Target, a DUF1376 domain-containing protein from Candidatus Liberibacter solanacearum: MVNNRPWYKRYPADFISGVLELTLEQKGAYSIIIDLMYDRGGALPDNDKYIAGVCGCSIRKWRSIRIVLEKANKIFSKEGIFIIIALKKR
Binder, the nanobody (VHH) used as the starting design: EVQLVESGGGVVQPGGSLRLSCVASRINYILKIMAWYRQTPGNQRDWLATIFLGAPPSYADSVKGRFTVSRDNAKNTVYLQMNSLRPEDTALYYCRDVIYDYWGQGTLVTVSS

Folding the sequences together gives this model.
Amino acid sequence: MVNNRPWYKRYPADFISGVLELTLEQKGAYSIIIDLMYDRGGALPDNDKYIAGVCGCSIRKWRSIRIVLEKANKIFSKEGIFIIIALKKR
Amino acid sequence: EVQLVESGGGVVQPGGSLRLSCVASRINYILKIMAWYRQTPGNQRDWLATIFLGAPPSYADSVKGRFTVSRDNAKNTVYLQMNSLRPEDTALYYCRDVIYDYWGQGTLVTVSS
């Protein structure tokens, strides 16, 4: 039997503080990719078409958002996987 | 404790094909993110492919189009289908459970001309 209802802990004050400098669409995309990561077993595939589809935007729009999120140290890509830095403990 | 065991390596001529298997034993969870790497003596491990549960796999440029990763969840197994093999593909091939950072012992692939 497999439990397909993953969940994760989020502290609202920490999340809000970490995204204050993002635009509305950047905040929205970031929130979605966090949920997508947990839904996919703890890692987000580095596939621009796939992520743009889940976010409901063009690939070009997603790529522009991706650049901002990478520059803000919210995500980075390694070995075909996006890693969400703000959710990792040091 | 979980053990990953690679198999299917061997000696093959250039242009040939091999299918590698990675079987997880003593596992009490579903494999979610698995990856394949290879290594030659004195070099770092090179990432080849990552396979996800419910999402498209990713490939390194060096193997894209020649290698295909797949999985059989009922058998706790992932596969690496290697086609159009070249002498530079000669290496020790490893699978990895990316979430828990478990590695297998490797299976040797030799592509000899």

Residues were numbered sequentially along each chain as shown. The structures and binding changes recorded here were all computed by a model; none was measured.

The site on the target was mostly loop: M1 and V2 at the N-terminus, G41 to N47, and E79 with G80. R40 and Y50 added helical surface, and I81 a strand residue. Target E79 was the charged centre. Binder R96 in CDR3 formed a salt bridge with it, framework Y37 hydrogen-bonded to it, and the side chains of framework W47 and CDR2 T50 hydrogen-bonded to its backbone. Around this, binder F52 packed against target P45 and I81, A55 against P45 and Y50, P56 against Y50, and CDR1 I33 against A43. S58 hydrogen-bonded to the backbone of target G80, and the backbone of binder G54 to R40.

## Trial 1: positions 30, 32 and 58

The candidate carried I30Y/K32Y/S58Y. Introduced into the working design, the three substitutions produced a predicted loss in binding, and were dropped. In CDR1, I30 had only grazed target V2 and K32 had held no lasting contact. S58, in CDR2, had bonded to the G80 backbone. The model placed none of the new tyrosines reliably. Bulk at 58 may have hurt, but the three changes could not be separated.

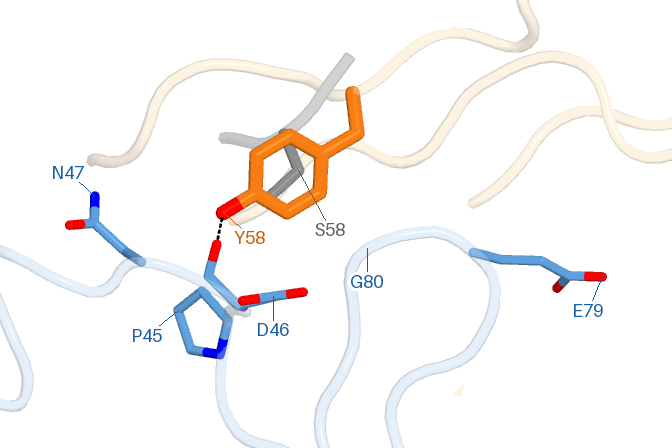
Close-up of S58Y, old side chain gray and new one orange, with target residues P45, D46, N47, E79 and G80 in blue. Each close-up shows one of several predicted models, with close polar atoms joined by dashes; some don't hold up in repeat predictions, and the text doesn't count them.

## Trial 2: position 52

Candidate F52M. Predicted affinity: down, so the working design stood. F52, in CDR2, had packed on target P45 and I81, and M52 had no dependable placement there. Methionine is also greasy but lacks the aromatic ring, which was probably part of what suited this nonpolar patch.

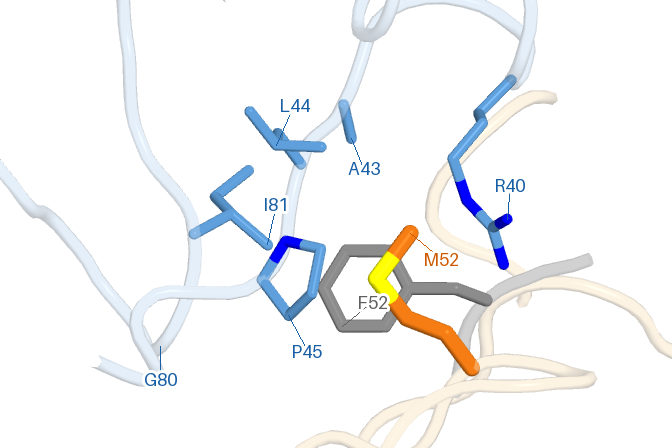
Close-up of F52M with target residues R40, A43, L44, P45, G80 and I81.

## Trial 3: position 58

Substitution: S58R. Predicted effect on the binder's hold on the target: looser. It was not kept. The short, polar S58 had hydrogen-bonded to the target's G80 backbone and packed on that glycine. The model found no settled position for R58. A long, charged side chain was probably a poor replacement for a compact one here.

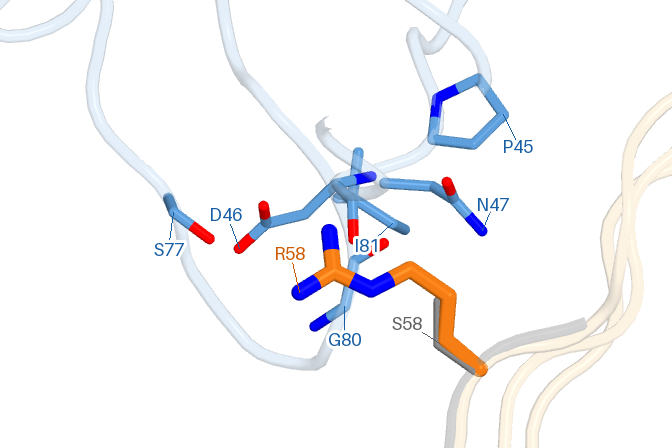
Close-up of S58R, laid onto the earlier design's pose, with target residues P45, D46, N47, S77, G80 and I81.

## Trial 4: position 96

With R96L considered, binding was expected to decrease relative to the working design, which was left unchanged. R96, in CDR3, had formed the salt bridge with target E79. Leucine carries no charge, so it could not have replaced that pairing, the likeliest reason for the loss. Its own position was left uncertain.

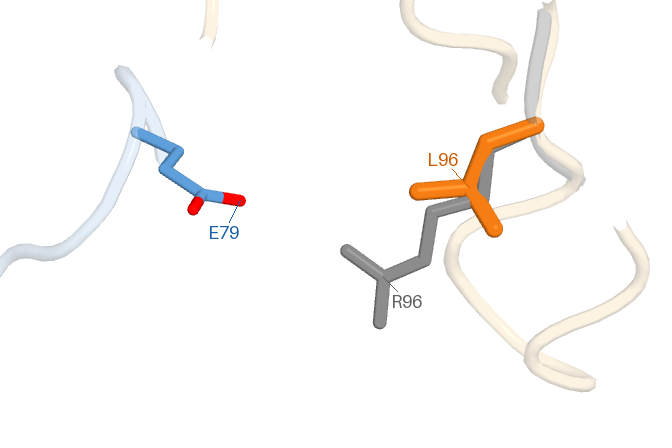
Close-up of R96L, laid onto the earlier design's pose, with target residue E79.

## Trial 5: position 50

Introduced into the working design, T50L produced a predicted loss in binding and was set aside. In CDR2, T50 had done two jobs: its side chain hydrogen-bonded to the backbone of target E79 and packed on I81. Leucine could still offer a nonpolar surface but no hydrogen bond, which may explain the result. The model gave L50 no trustworthy pose.

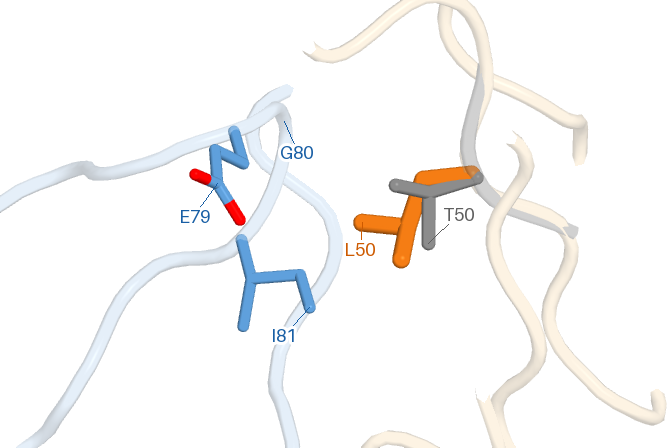
Close-up of T50L, laid onto the earlier design's pose, with target residues E79, G80 and I81.

## Trial 6: position 30

Candidate I30R. Predicted affinity: up, by a large margin, and R30 was carried forward. I30, in CDR1, had only grazed target V2, and R30 made no lasting contact of its own. Elsewhere, binder I33 now also packed on target G41, L53 on R40 and I99 on G42, while T50 lost its bond to the E79 backbone. These shifts accompanied the gain, but the contacts did not show how arginine caused it.

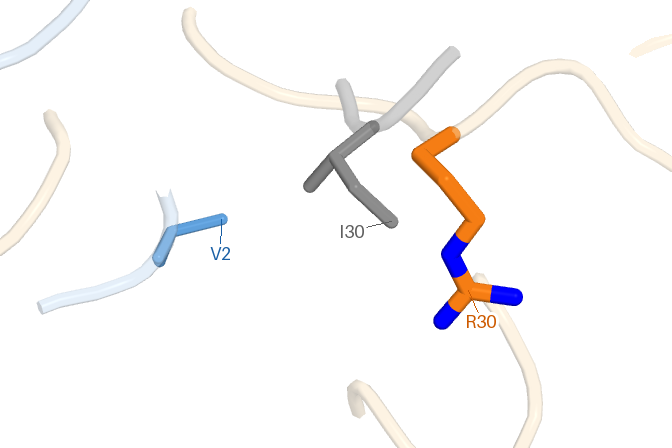
Close-up of I30R with target residue V2.

## Trial 7: positions 54, 56 and 58

Substitutions, all in CDR2: G54Y/P56A/S58N. Predicted effect on the hold on the target: much looser. None was kept. G54 had hydrogen-bonded to target R40 through its backbone, P56 had packed on Y50, and S58 had bonded to the G80 backbone. None of the replacements was placed with confidence. Swapping glycine for bulky tyrosine may have disturbed the loop, but the trial could not assign blame.

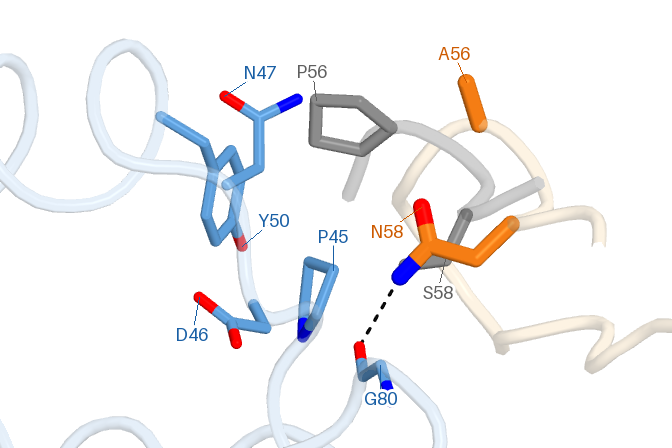
Close-up of S58N and P56A with target residues P45, D46, N47, Y50 and G80.

## Trial 8: positions 52, 96 and 99

With F52A/R96S/I99E considered, binding was expected to decrease greatly relative to the working design, which stayed as it was. F52 had by then packed on target A43, L44, P45 and I81; R96 had held its salt bridge with E79; and CDR3 I99 had packed on G42. The new side chains had no reliable poses. Together the changes removed a large aromatic, a positive charge and a greasy contact, a plausible joint cause.

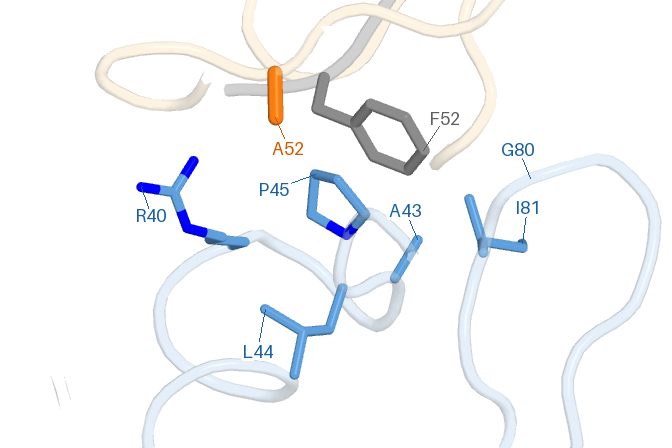
Close-up of F52A with target residues R40, A43, L44, P45, G80 and I81.

## Trial 9: positions 33, 53 and 58

Introduced into the working design, I33Y/L53V/S58L produced a large predicted loss in binding, and all three were discarded. I33 had packed on target G41 and A43, L53 on R40, and S58 had bonded to the G80 backbone. The model was unsure where any replacement sat. Leucine at 58 could not hydrogen-bond, which may have contributed, though the shares were unknown.

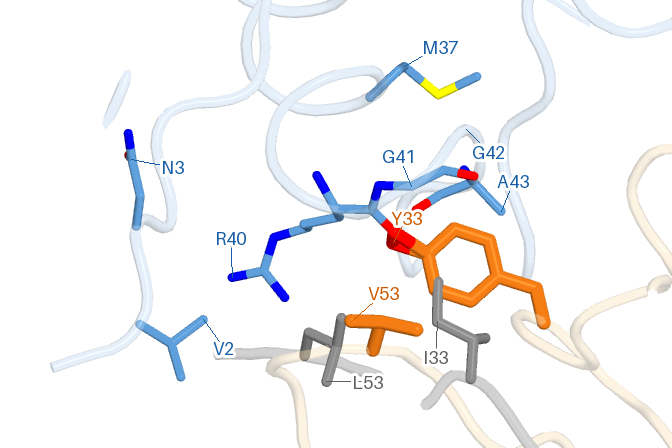
Close-up of I33Y and L53V with target residues V2, N3, M37, R40, G41, G42 and A43.

## Trial 10: positions 33, 55 and 58

Candidate I33V/A55V/S58N. Predicted affinity: up, and all three substitutions joined the working design. V33 kept the packing on target A43 but gave up G41. V55 held P45 and Y50 and added N47. N58 still bonded to the G80 backbone and now also to that of D46. T50 regained its bond to the E79 backbone, and the backbone of L53 bonded to R40, while F52 let go of A43 and L44. The extra nonpolar surface at 55 and the added bond at 58 probably helped, but neither was tested alone.

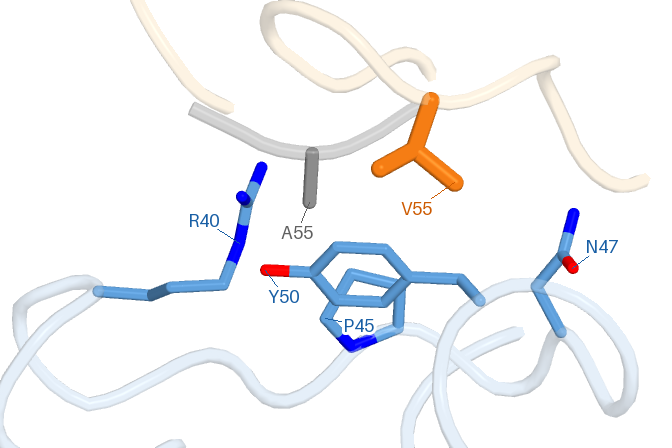
Close-up of A55V with target residues R40, P45, N47 and Y50.

## Trial 11: positions 50, 53 and 58

Substitutions: T50K/L53N/N58Q, all in CDR2. Predicted effect on the hold on the target: much looser. The working design was retained. T50 had bonded to the E79 backbone and packed on I81, the L53 backbone had bonded to R40, and N58 had bonded to the backbones of D46 and G80. No new side chain was confidently placed. Glutamine is polar like asparagine but longer, so fit at 58 may have mattered; the trial did not isolate it.

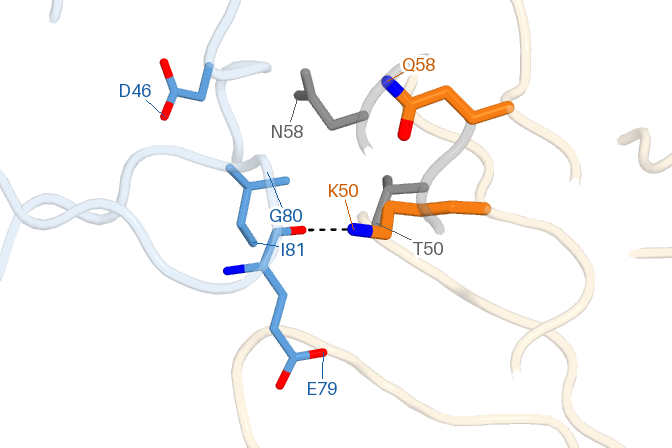
Close-up of T50K and N58Q with target residues D46, E79, G80 and I81.

## Trial 12: position 55

With V55Q considered, binding was expected to decrease relative to the working design, and valine stayed. In CDR2, V55 had packed on target P45, N47 and Y50; Q55 kept P45 and Y50 but lost N47. A polar side chain was probably less at home in this largely nonpolar contact.

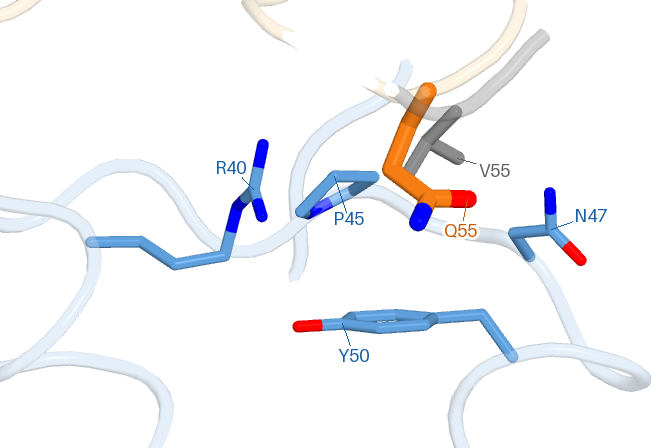
Close-up of V55Q with target residues R40, P45, N47 and Y50.

## Trial 13: positions 28, 29 and 58

Introduced into the working design, N28P/Y29K/N58T produced a large predicted loss in binding, and was rejected. In CDR1, N28 had just grazed target M1 and P28 held nothing lasting, while K29 gained packing on V2 where Y29 had had no steady contact. T58 still packed on G80 but lost both backbone bonds made by N58. That loss may have weighed most, though the changes came together.

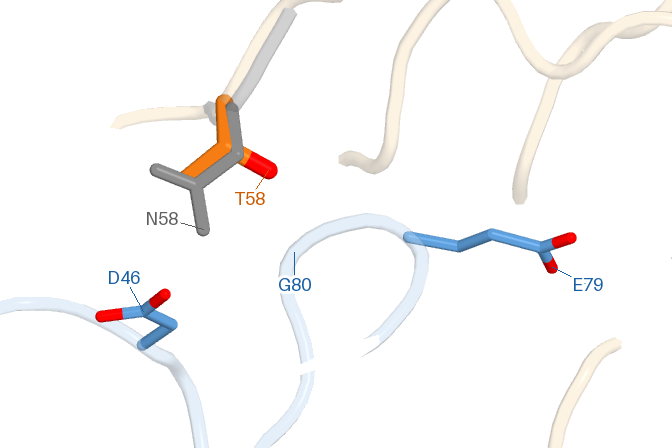
Close-up of N58T with target residues D46, E79 and G80.

## Trial 14: position 55

Candidate V55G. Predicted affinity: sharply down, so V55 remained. Glycine has no side chain to pack, and G55 only grazed target P45 and Y50. W47 and T50 also lost their bonds to the E79 backbone, and L53 its backbone bond to R40. New packing by F52 on A43 and L44, and by L53 on R40, evidently did not compensate.

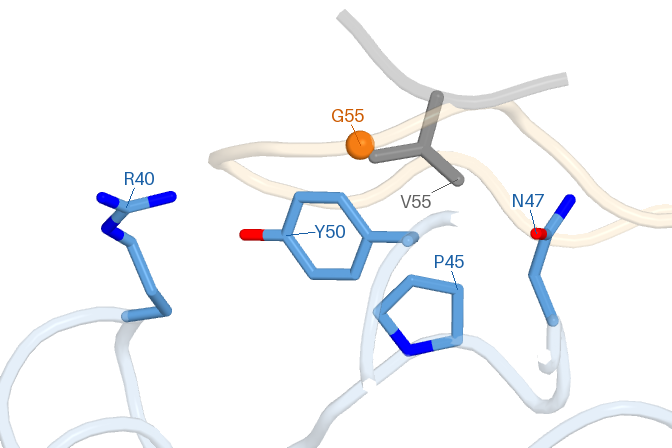
Close-up of V55G with target residues R40, P45, N47 and Y50.

## Trial 15: position 55

Substitution: V55T. Predicted effect on the hold on the target: looser. It was not adopted. Threonine is close to valine in size but more polar. T55 packed only on target Y50, losing P45 and N47, which suggested that nonpolar character counted here as well as size.

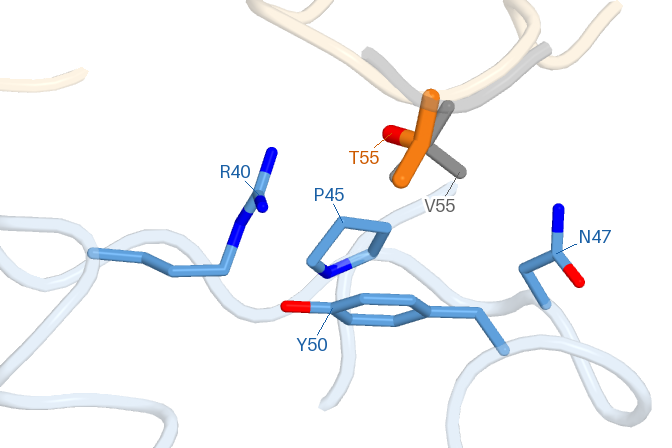
Close-up of V55T with target residues R40, P45, N47 and Y50.

## Trial 16: position 32

With K32W considered, binding was expected to decrease greatly relative to the working design, so K32 stayed. This CDR1 lysine had packed on target V2; W32 packed on R40 instead. F52 gained A43 and L44, but V33 lost A43, W47 lost its packing on G80, and N58 lost its bond to the G80 backbone. The bulky aromatic probably disturbed its neighbours' contacts.

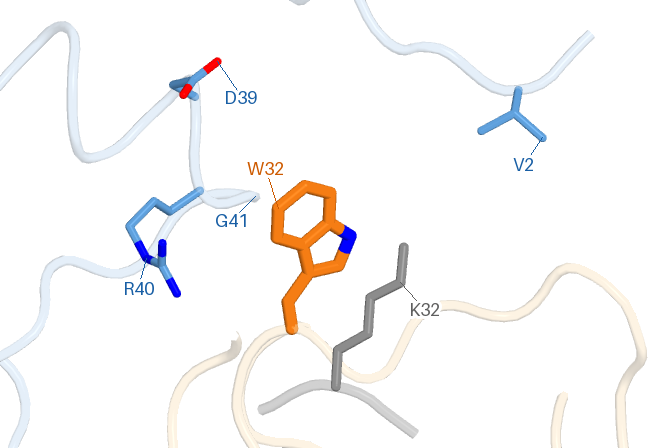
Close-up of K32W with target residues V2, D39, R40 and G41.

## The final design

The best design overall was the one reached in trial 10, carrying I30R/I33V/A55V/S58N. It was predicted to bind far better than the starting design.

Final binder: EVQLVESGGGVVQPGGSLRLSCVASRINYRLKVMAWYRQTPGNQRDWLATIFLGVPPNYADSVKGRFTVSRDNAKNTVYLQMNSLRPEDTALYYCRDVIYDYWGQGTLVTVSS

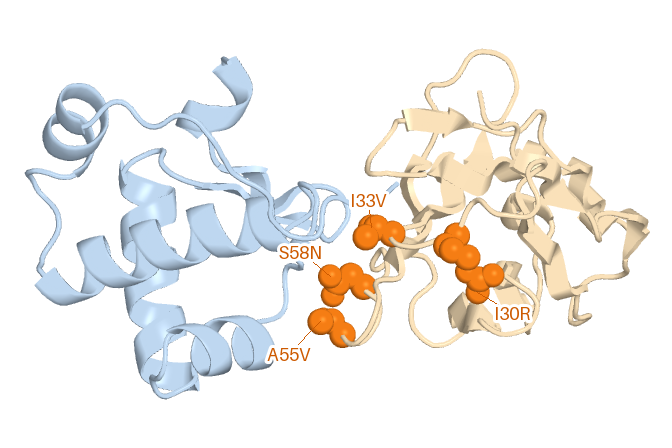
The whole final complex, target pale blue and binder pale orange, with the side chains that differ from the start as orange spheres.

## What this target wants from a binder

The predictions favored a positive charge at binder position 96 to pair with target E79, supported by Y37, W47 and T50. Leucine failed at both 96 and 50 when tried alone. Position 52 favored phenylalanine against P45 and I81; methionine alone was worse.

Position 55 gave the clearest lesson. Valine, nonpolar and mid-sized, suited P45, N47 and Y50 better than glutamine, threonine or glycine. Position 58 favored a compact side chain able to hydrogen-bond to the backbones of D46 and G80. Asparagine did this in the best design, arginine alone was worse, and tyrosine, leucine, glutamine and threonine appeared only in losing combinations.

In CDR1, arginine at 30 was strongly favored for reasons the contacts left open, and tryptophan at 32 was best avoided. Valine at 33 came with other changes, so its own worth remained uncertain, as did the effects of altering G54, P56, L53 or I99.